Designing a nanobody against a DUF2007 domain-containing protein

The target is a DUF2007 domain-containing protein from Thermoplasmata, and the sequence used may be just one domain of it. The site combines β-strands with neighbouring helices, including one near the C-terminus.

Target sequence: MVYAIFRIEPSNAAKINDVLKDELANRQSVLTRDAGSLGMDGNALYFKVEGSEQGVERAAEILKENGGGVKMPESEAAAINRKIIEEEENAADGMGMIFG

The binder is a 125-residue nanobody, starting from: QVQLVESGGGSVQAGGSLRLSCAASGNIRLFKFMGWFRQGPGKEREGVASILISRDRTYYTDSVKGRFTISQDNAKNTIYLQMNSLKPEDTAMYFCAGLDNYGPSAGGPEGFAYWGRGTQVTVSS

Here is the predicted structure of the unmutated complex.
């Protein structure tokens, strides 16, 4: 499995919907986080797509064509992905406390 | 606005099985968690099972572990609850719920903002 992270300006947030409408790209795991939720400065949105190489590439094509966001370089994407994983694990810990 | 619709409820004798479905009108990958809650007669609503959509990780309340299985089918925008070895105490209205995957999340049941209308499960002895 592979992933990509896209930086999305808030004014372009609606353009993520083109990814969610596409039959290939919408089969991938997707999430959106704002900069504040990741402990980062600024007001950008970070859109993560994870799944097959073909599906992740399709999401990138859509966002490039519609001008919705910029694919982040690997090192910057990895740093943001670590923050996303930490946030998910914190949410999962809360869910585990409630559901056992 | 995403809508959640449950189906598959009904009456069954103790020891039997039922499979609940929850169809979403939109892409379930927009949810961080989806789950099943239930409310029995005269009781408060309680969590039954939940799933972290992005990782396919599942969580269960102790009373259903080993008997119930939550799963997802992303292509159909549906989650399921397979309920085996049903007991009379499983009698309840079962609700499908979603916790959206946008912005920060408290990671608790109070964050579930999307709810179905419920489907009744009745287990007779």
């Amino acid at each position: 499995m592979v992933y990509a992270i896209f930086r999305i300006e808030p004014s372009n947030a609606a353009k993520i919907n083109d990814v969610l409408k596409d039959e290939l790209a919408n089969r991938q795991s997707v999430l959106t986080r704002d900069a504040g939720s990741l402990g980062m400065d600024g007001n950008a949105l970070y859109f993560k797509v994870e799944g097959s190489e073909q599906g992740v590439e399709r999401a990138a094509e859509i966002l490039k064509e519609n001008g919705g966001g910029v694919k982040m370089p690997e090192s910057e994407a990895a740093a943001i992905n670590r923050k996303i994983i930490e946030e998910e694990e914190n949410a999962a810990d809360g869910m585990g406390m409630i559901f056992g | 606005q995403v809508q959640l619709v449950e189906s598959g409820g009904g009456s069954v004798q103790a020891g039997g099985s039922l499979r609940l479905s929850c169809a979403a009108s939109g892409n379930i990958r927009l949810f961080k968690f989806m789950g099943w809650f239930r409310q029995g007669p005269g009781k408060e609503r309680e969590g039954v099972a939940s799933i972290l959509i992005s990782r396919d990780r599942t969580y269960y309340t102790d009373s259903v572990k080993g008997r119930f299985t939550i799963s997802q089918d992303n292509a159909k925008n549906t989650i399921y609850l397979q309920m085996n070895s049903l007991k009379p105490e499983d009698t309840a209205m079962y609700f499908c719920a979603g916790l959206d995957n946008y912005g920060p999340s408290a990671g608790g049941p109070e964050g579930f903002a999307y709810w179905g209308r419920g489907t009744q499960v009745t287990v007779s002895s």

Every structure here is a model, and computation rather than experiment decides whether a change helps binding, harms it or leaves it alone. Residues are numbered sequentially along each chain, not by an antibody scheme. All edits are in the binder, and each mutant is made from and compared with the parent sequence, the best design so far.

Q: The starting design cannot be placed reliably on the target, so its Phe33 (CDR1) and Arg55 (CDR2) have no known partners. What does F33V+R55Q do?

A: Computed binding is about unchanged, and the parent sequence stays. With a smaller hydrophobe and one less positive charge, the binder still has no dependable position.

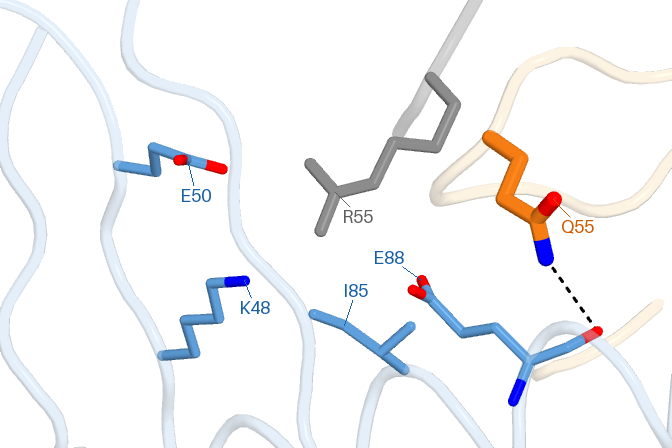
R55Q near target Lys48, Glu50 and Glu88, with the old side chain gray, the new one orange and target residues blue, as in all close-ups. The close-ups each come from a single predicted structure, whose polar contacts are dashed; the text follows the consensus of the predictions, so the two can differ.

Q: Binder Arg29 (CDR1) and Tyr102 (CDR3) likewise lack assignable contacts. How does R29N+Y102F fare?

A: It ranks higher and becomes the parent sequence. A credible complex appears: Asn29 hydrogen-bonds to the backbone of target Arg27 and rests against Gln28, while Phe102 lies on target Leu20, Leu31 and Thr32. That largely nonpolar patch plausibly suits a ring without a hydroxyl, though either edit could contribute.

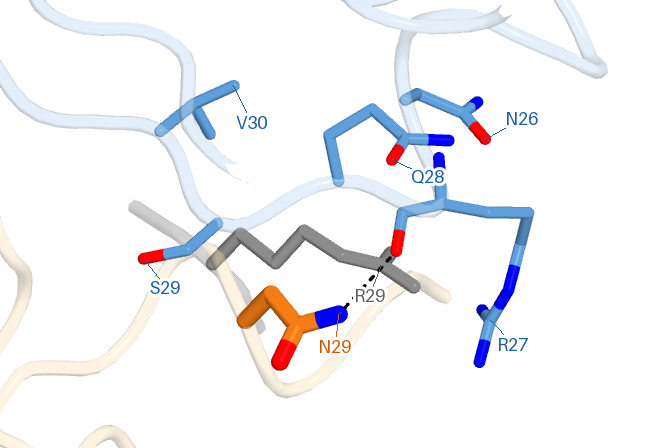
R29N beside target Asn26, Arg27 and Gln28.

Q: Binder Ser54 (CDR2) grazes target Ser29 and Glu88, and Phe102 covers target Leu20, Leu31 and Thr32. What follows from S54R+F102H?

A: The mutant underperforms in silico and is dropped. Its placement becomes uncertain. Histidine may be too polar for the leucines, or arginine too long for serine's space.

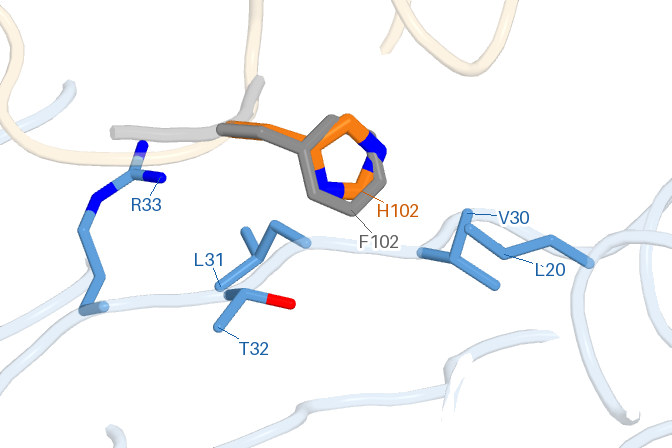
F102H with target Leu20, Leu31 and Thr32.

Q: In CDR1, Leu30 lightly contacts target Leu20 and Val30, while Lys32 forms a salt bridge with target Glu87 but sits near the positive Arg33. What about L30F+K32L?

A: Computed binding goes up, and both edits are kept. Phe30 settles against target Leu20, Asn26 and Val30, and Leu32 leans on target Glu88. Fuller nonpolar contact and relief of charge repulsion may together outweigh the lost salt bridge.

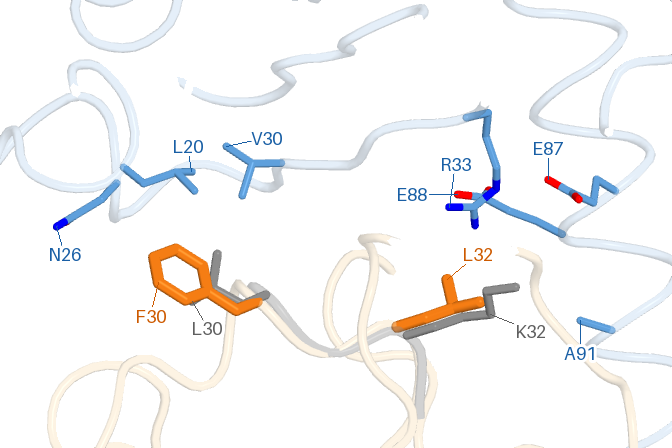
L30F+K32L among target Leu20, Val30, Arg33, Glu87 and Glu88.

Q: Binder Phe33 lies against target Ala91, Ala92 and Met95. Asn101 (CDR3) runs along target Val30 to Arg33, making hydrogen bonds that involve backbone atoms. How does F33W+N101D compare?

A: It is predicted to weaken binding greatly and is discarded. No trustworthy complex remains. Tryptophan may crowd the helix, and aspartate lacks the side-chain hydrogen-bond donor of asparagine, but the two effects cannot be separated.

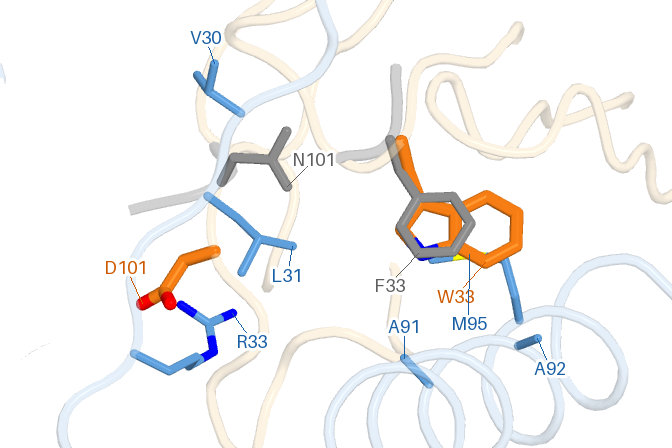
F33W+N101D near target Val30, Arg33, Ala91 and Met95.

Q: Binder Asp100 (CDR3) has no consistent partner on the target. What is the effect of D100V?

A: The ranking holds roughly level, so the edit is not adopted. The backbone of Val100 hydrogen-bonds to target Arg33, and the binder shifts. Its Asn27 exchanges target Asn26 and Arg27 for Asn17, while its Asn29 reaches target Val30 and pairs with the backbone of Thr32. These gains and losses seem to cancel.

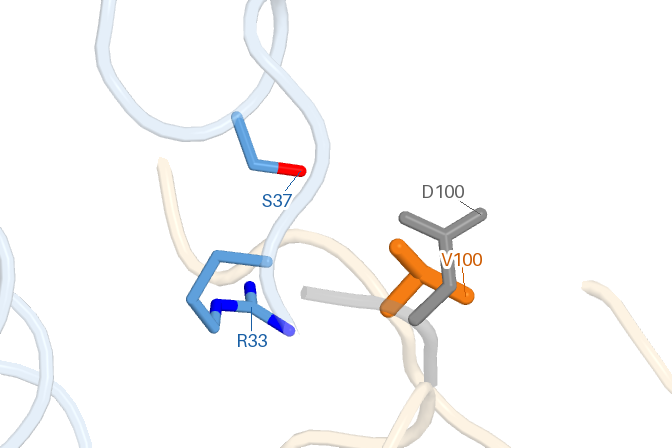
D100V near target Arg33 and Ser37, with the old binder laid onto the new pose.

Q: Binder Asn27 (CDR1) hydrogen-bonds to target Asn26 and Arg27, and Phe33 meets target Ala91, Ala92 and Met95. Where does N27K+F33Y rank?

A: Far lower, and the parent sequence stands. The model no longer places the binder with confidence. Lysine could be repelled by target Arg27, and tyrosine, like tryptophan, enlarges a side chain facing a nonpolar helix surface. Either might be responsible.

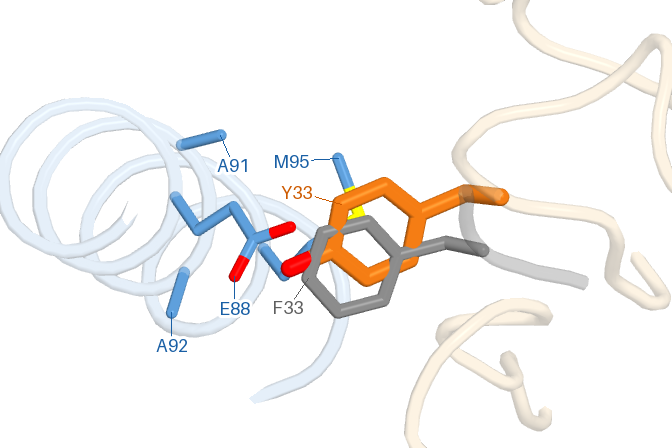
F33Y facing target Ala91, Ala92 and Met95.

Q: Binder Phe102 contacts target Leu20, Val30, Leu31 and Thr32, while Gly107 (CDR3) just brushes target Ala91 and Ile98. What comes of F102Y+G107S?

A: Computed binding goes down, and neither edit is kept. Tyr102 retains only target Leu20, and Ser107 finds no lasting partner. The hydroxyl may unseat the ring, though replacing glycine could also restrict the loop.

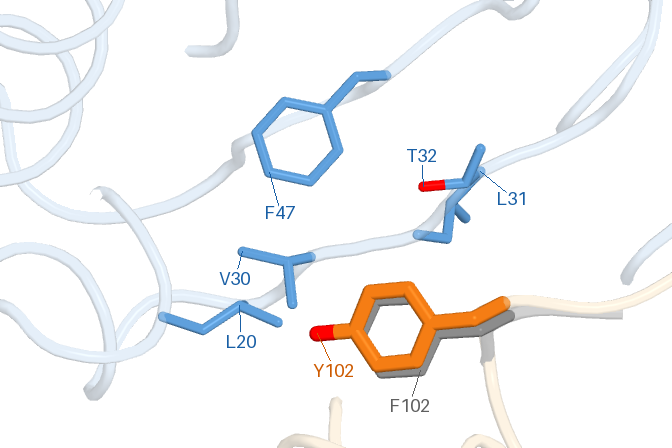
F102Y with target Leu20, Val30, Leu31 and Thr32.

Q: With Phe102 starting on that same patch, what does F102Y do alone?

A: It is expected to reduce affinity and is set aside. Tyr102 touches target Leu20 and Thr32 but loses Val30 and Leu31. The hydroxyl alone is therefore enough to lower the ranking, probably because it is costly to bury here. This also fits the histidine result.

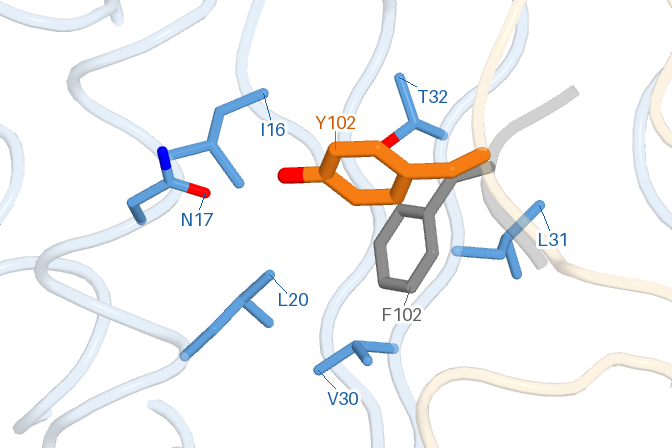
F102Y near target Ile16, Leu20, Val30 and Thr32.

Q: Binder Phe33 still rests on target Ala91, Ala92 and Met95. How does F33G fare?

A: It outperforms the parent sequence by a wide margin in silico and replaces it. Gly33 only skims target Met95, and the binder moves. Its Asn27 lets go of target Asn26 and Arg27, while its Asn29 contacts target Val30 and hydrogen-bonds to Thr32, including backbone to backbone. The ring may have obstructed a better seating despite its contacts. That would fit the results with tryptophan and tyrosine, while valine was tried only before any reliable complex existed. D100V caused a similar rearrangement without benefit, so the new bonds are probably not the whole explanation.

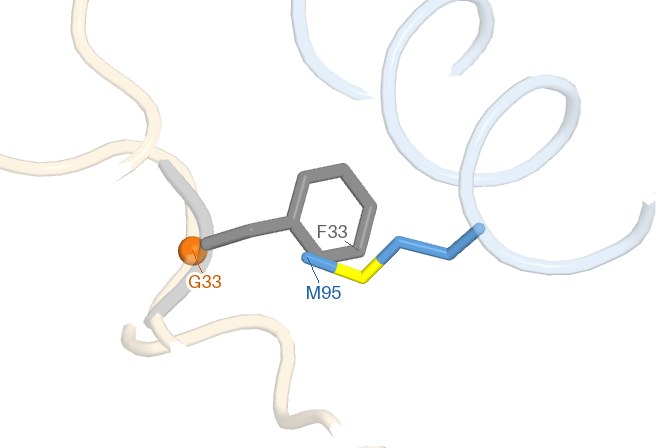
F33G near target Met95, with the old binder laid onto the new pose.

Q: In CDR3, Leu99 touches target Ala91, and Asp100 now forms a salt bridge and a backbone hydrogen bond with target Arg33. What does L99A+D100V bring?

A: The pair is predicted to strengthen binding and is carried forward. Ala99 has no regular target contact, and Val100 keeps only the backbone bond. Binder Phe102 gains target Met95, while binder Leu52 loses Ala91, Ala92 and Met95. Trimming leucine may let CDR3 settle against the helix, but the neutral result for D100V came from a different parent sequence, so the credit is unresolved.

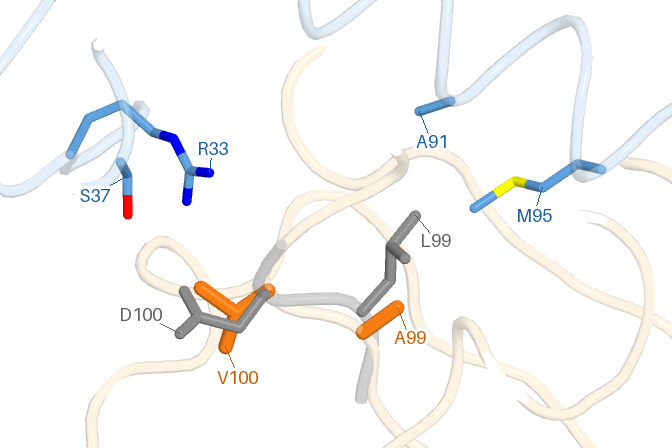
L99A+D100V with target Arg33, Ser37, Ala91 and Met95.

Q: Binder Asn29 touches target Val30 and hydrogen-bonds to Thr32, and Ser50 (CDR2) meets target Phe99. What happens with N29V+S50I?

A: Computed binding falls sharply, and the mutant is rejected. Val29 keeps the backbone pairing and adds target Leu20, but loses the other bond to Thr32. Ile50 adds target Met95, while binder Phe37 loses Phe99 and binder Leu32 loses Leu31 and Arg33. The added nonpolar contact apparently fails to repay these losses.

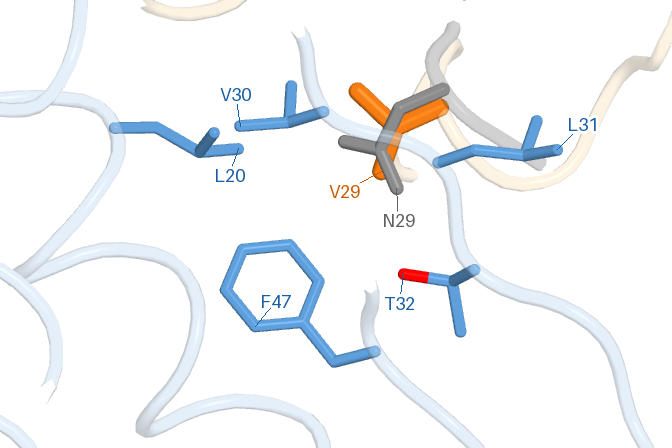
N29V beside target Leu20, Val30 and Thr32.

Q: In CDR3, Ala106 grazes target Gly94, while Pro109 and Ala113 make no persistent target contact. How does A106S+P109I+A113D compare?

A: It ranks higher, and all three edits enter the parent sequence. Ser106 and Asp113 have no stable partners, and Ile109 only brushes target Ile98. However, binder Phe102 gains target Ile98, and binder Pro104 gains Asn90 and Asp93. The benefit may come indirectly through loop shape, with no one edit identifiable as its source.

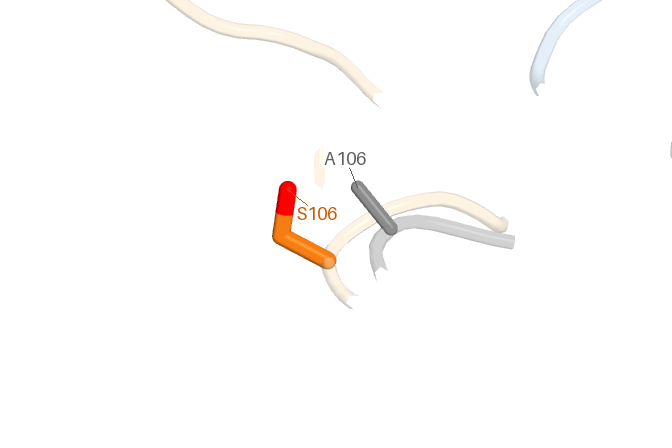
A106S, with no target residue close enough to be drawn.

Q: Also in CDR3, Asn101 hydrogen-bonds to target Arg33 and Ser37, Gly103 skims Asn90, Ala91 and Gly94, and Phe112 lies on Met95 and Phe99. What results from N101D+G103Q+F112W?

A: The mutant underperforms in silico and is not retained. Asp101 loses those bonds and scarcely reaches target Arg33, despite their opposite charges. Gln103 finds no steady partner, and binder Pro104 loses target Asp93. Trp112 adds target Ile98, seemingly too little to compensate.

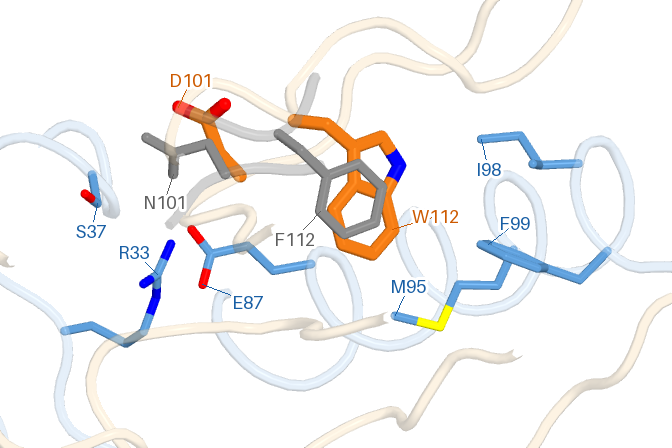
N101D+F112W with target Arg33, Ser37, Met95, Ile98 and Phe99.

Q: Binder Ala99 makes no sustained contact with the target. What is the outcome of A99E?

A: It is expected to reduce affinity substantially, so alanine stays. Glu99 has no sustained contact either, and binder Leu32 gains target Ala91. The contacts do not explain the drop. One possibility is that a long, charged side chain fits poorly at the base of CDR3.

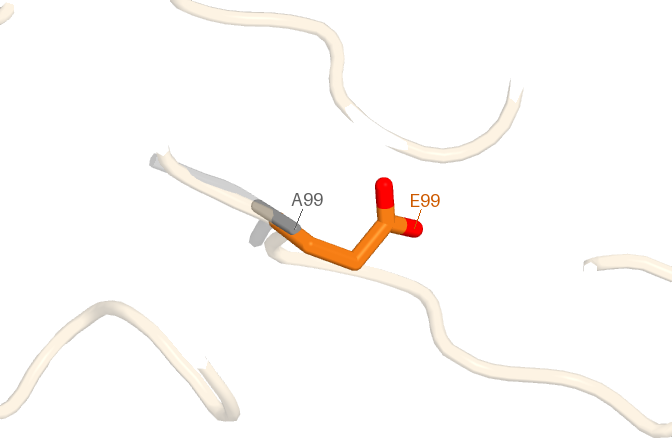
A99E, with no target residue near enough to be drawn.

Q: Binder Asn29 still holds target Val30 and Thr32, and Tyr59 (CDR2) spans target Ala92, Met95, Gly96 and Phe99. Where does N29D+Y59D land?

A: It ranks much lower and is discarded. Asp29 preserves the hydrogen bonds and adds target Leu31, whereas Asp59 keeps only target Phe99. Binder Phe30, Phe37 and Phe102 lose target Leu45, Phe99 and Ile98, respectively, although a few contacts form elsewhere. Replacing a ring with a charge on the nonpolar helix is a likely cost, but the charge at binder position 29 may also matter.

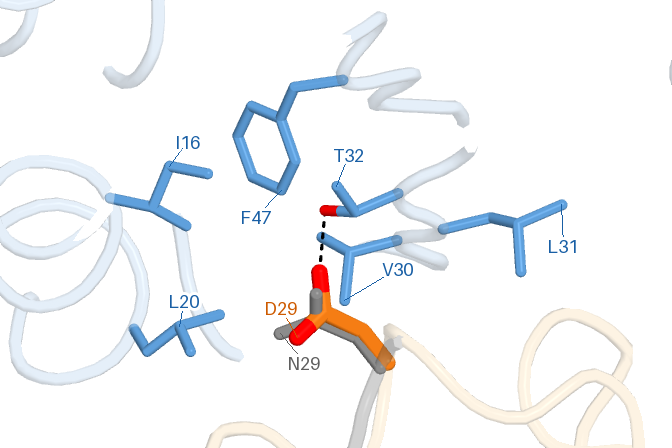
N29D near target Val30, Leu31 and Thr32.

Q: Binder Asn27 hydrogen-bonds to target Asn17 and touches Leu20, while Ser50 sits against target Met95 and Phe99. What does N27F+S50L do?

A: Predicted affinity is essentially preserved, and the parent sequence remains. Phe27 gives up the hydrogen bond but spreads over target Ala13, Ala14, Ile16, Asn17 and Leu20. Leu50 adds target Ile98, while binder Phe37 loses Phe99 and binder Phe112 loses Met95. The new contacts appear to replace old ones without net gain.

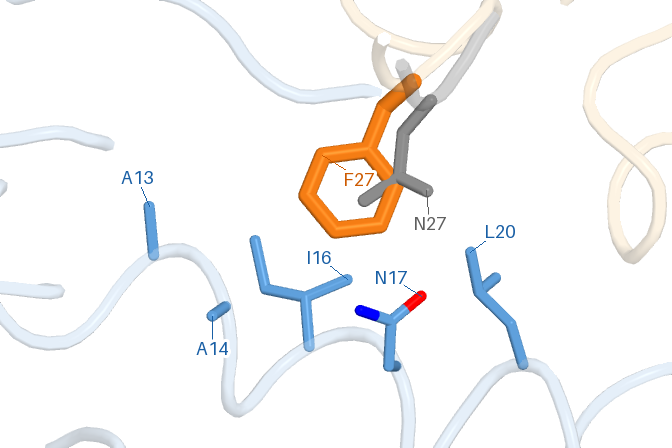
N27F along target Ala13, Ala14, Ile16, Asn17 and Leu20.

Q: Binder Ser50 and Tyr59 both contact target Met95 and Phe99, with Tyr59 also covering Ala92 and Gly96. How does S50W+Y59F fare?

A: Computed binding goes down steeply, and the edits are dropped. Both new rings keep their predecessors' partners, but binder Leu32 loses target Leu31 and Arg33, and binder Phe37 loses target Phe99, as in the mutant carrying Ile50. Tryptophan may wedge the surfaces apart, or the tyrosine hydroxyl may matter. Since the mutant with Leu50 held level, size alone is an incomplete explanation.

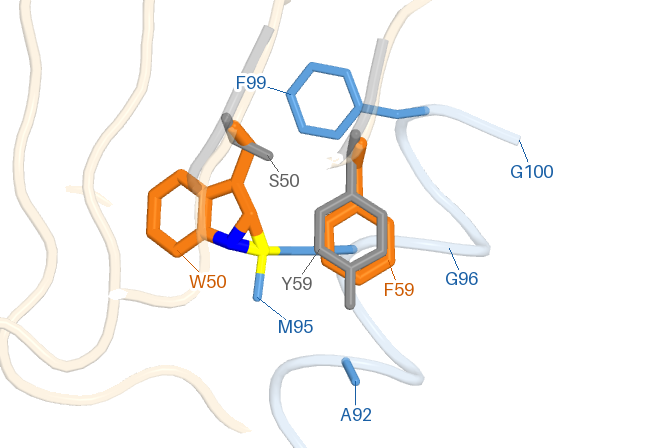
S50W+Y59F against target Ala92, Met95, Gly96 and Phe99.

Q: Binder Leu32 nestles against target Leu31 and Arg33. What is the effect of L32Y?

A: It is predicted to weaken binding markedly, and leucine is kept. Tyr32 retains both partners, reaches target Glu87 and Glu88, and hydrogen-bonds to Arg33 and Glu87. Yet binder Asn101 loses its bond to target Arg33, binder Arg55 loses its packing against Glu88, and binder Phe102 trades Ile98 for Asn90. The larger ring seems to gain its contacts at its neighbours' expense.

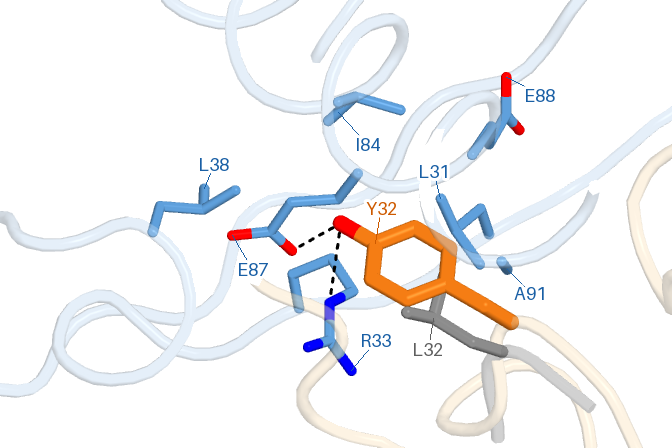
L32Y among target Leu31, Arg33, Glu87 and Glu88.

The best design overall carries R29N+L30F+K32L+F33G+L99A+D100V+Y102F+A106S+P109I+A113D. It ranks far above the start and has a confidently modelled interface.

Its sequence is: QVQLVESGGGSVQAGGSLRLSCAASGNINFFLGMGWFRQGPGKEREGVASILISRDRTYYTDSVKGRFTISQDNAKNTIYLQMNSLKPEDTAMYFCAGAVNFGPSSGGIEGFDYWGRGTQVTVSS

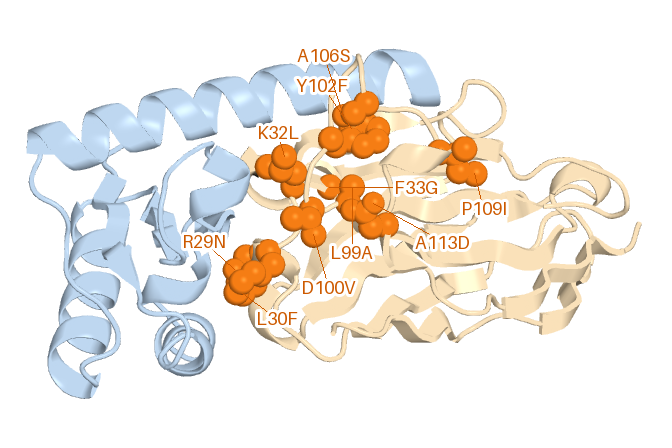
The final complex, with the target pale blue, the binder pale orange and side chains that differ from the start shown as orange spheres.

The predictions favor a binder that covers the nonpolar face of the target's C-terminal helix. Binder Phe102 lies on target Ala91, Gly94, Met95 and Ile98, having moved from its earlier patch by Leu20. Binder Tyr59, Phe112, Phe37 and the small Ser50 gather around target Phe99 and, apart from Phe37, Met95. Binder Leu52 meets target Ala91 and Ala92, and the backbone of binder Thr61 bonds to that of target Phe99.

Along the target strand, they favor neutral hydrogen-bonding groups beside hydrophobic ones. Binder Asn29 pairs with target Thr32, and binder Asn101 bonds to Arg33 and Ser37. Binder Phe30 covers target Thr32 and Leu45, while a moderately sized Leu32 fits against Leu31 and Arg33. Binder Ser54 and Arg55 supply polar partners for target Ser29 and Glu88, with Arg55 also forming a salt bridge to Glu50.

The models also favor leaving room, with glycine at binder position 33 and alanine at 99. The clearest binder changes to avoid, each tested alone, are tyrosine at 32, glutamate at 99 and, at least in the earlier arrangement, tyrosine at 102. Large rings at 33, isoleucine or tryptophan at 50, and aspartate at 29, 59 or 101 are suspect, though seen only alongside other edits. On this target, extra contacts do little for predicted binding when they displace those of neighbouring residues.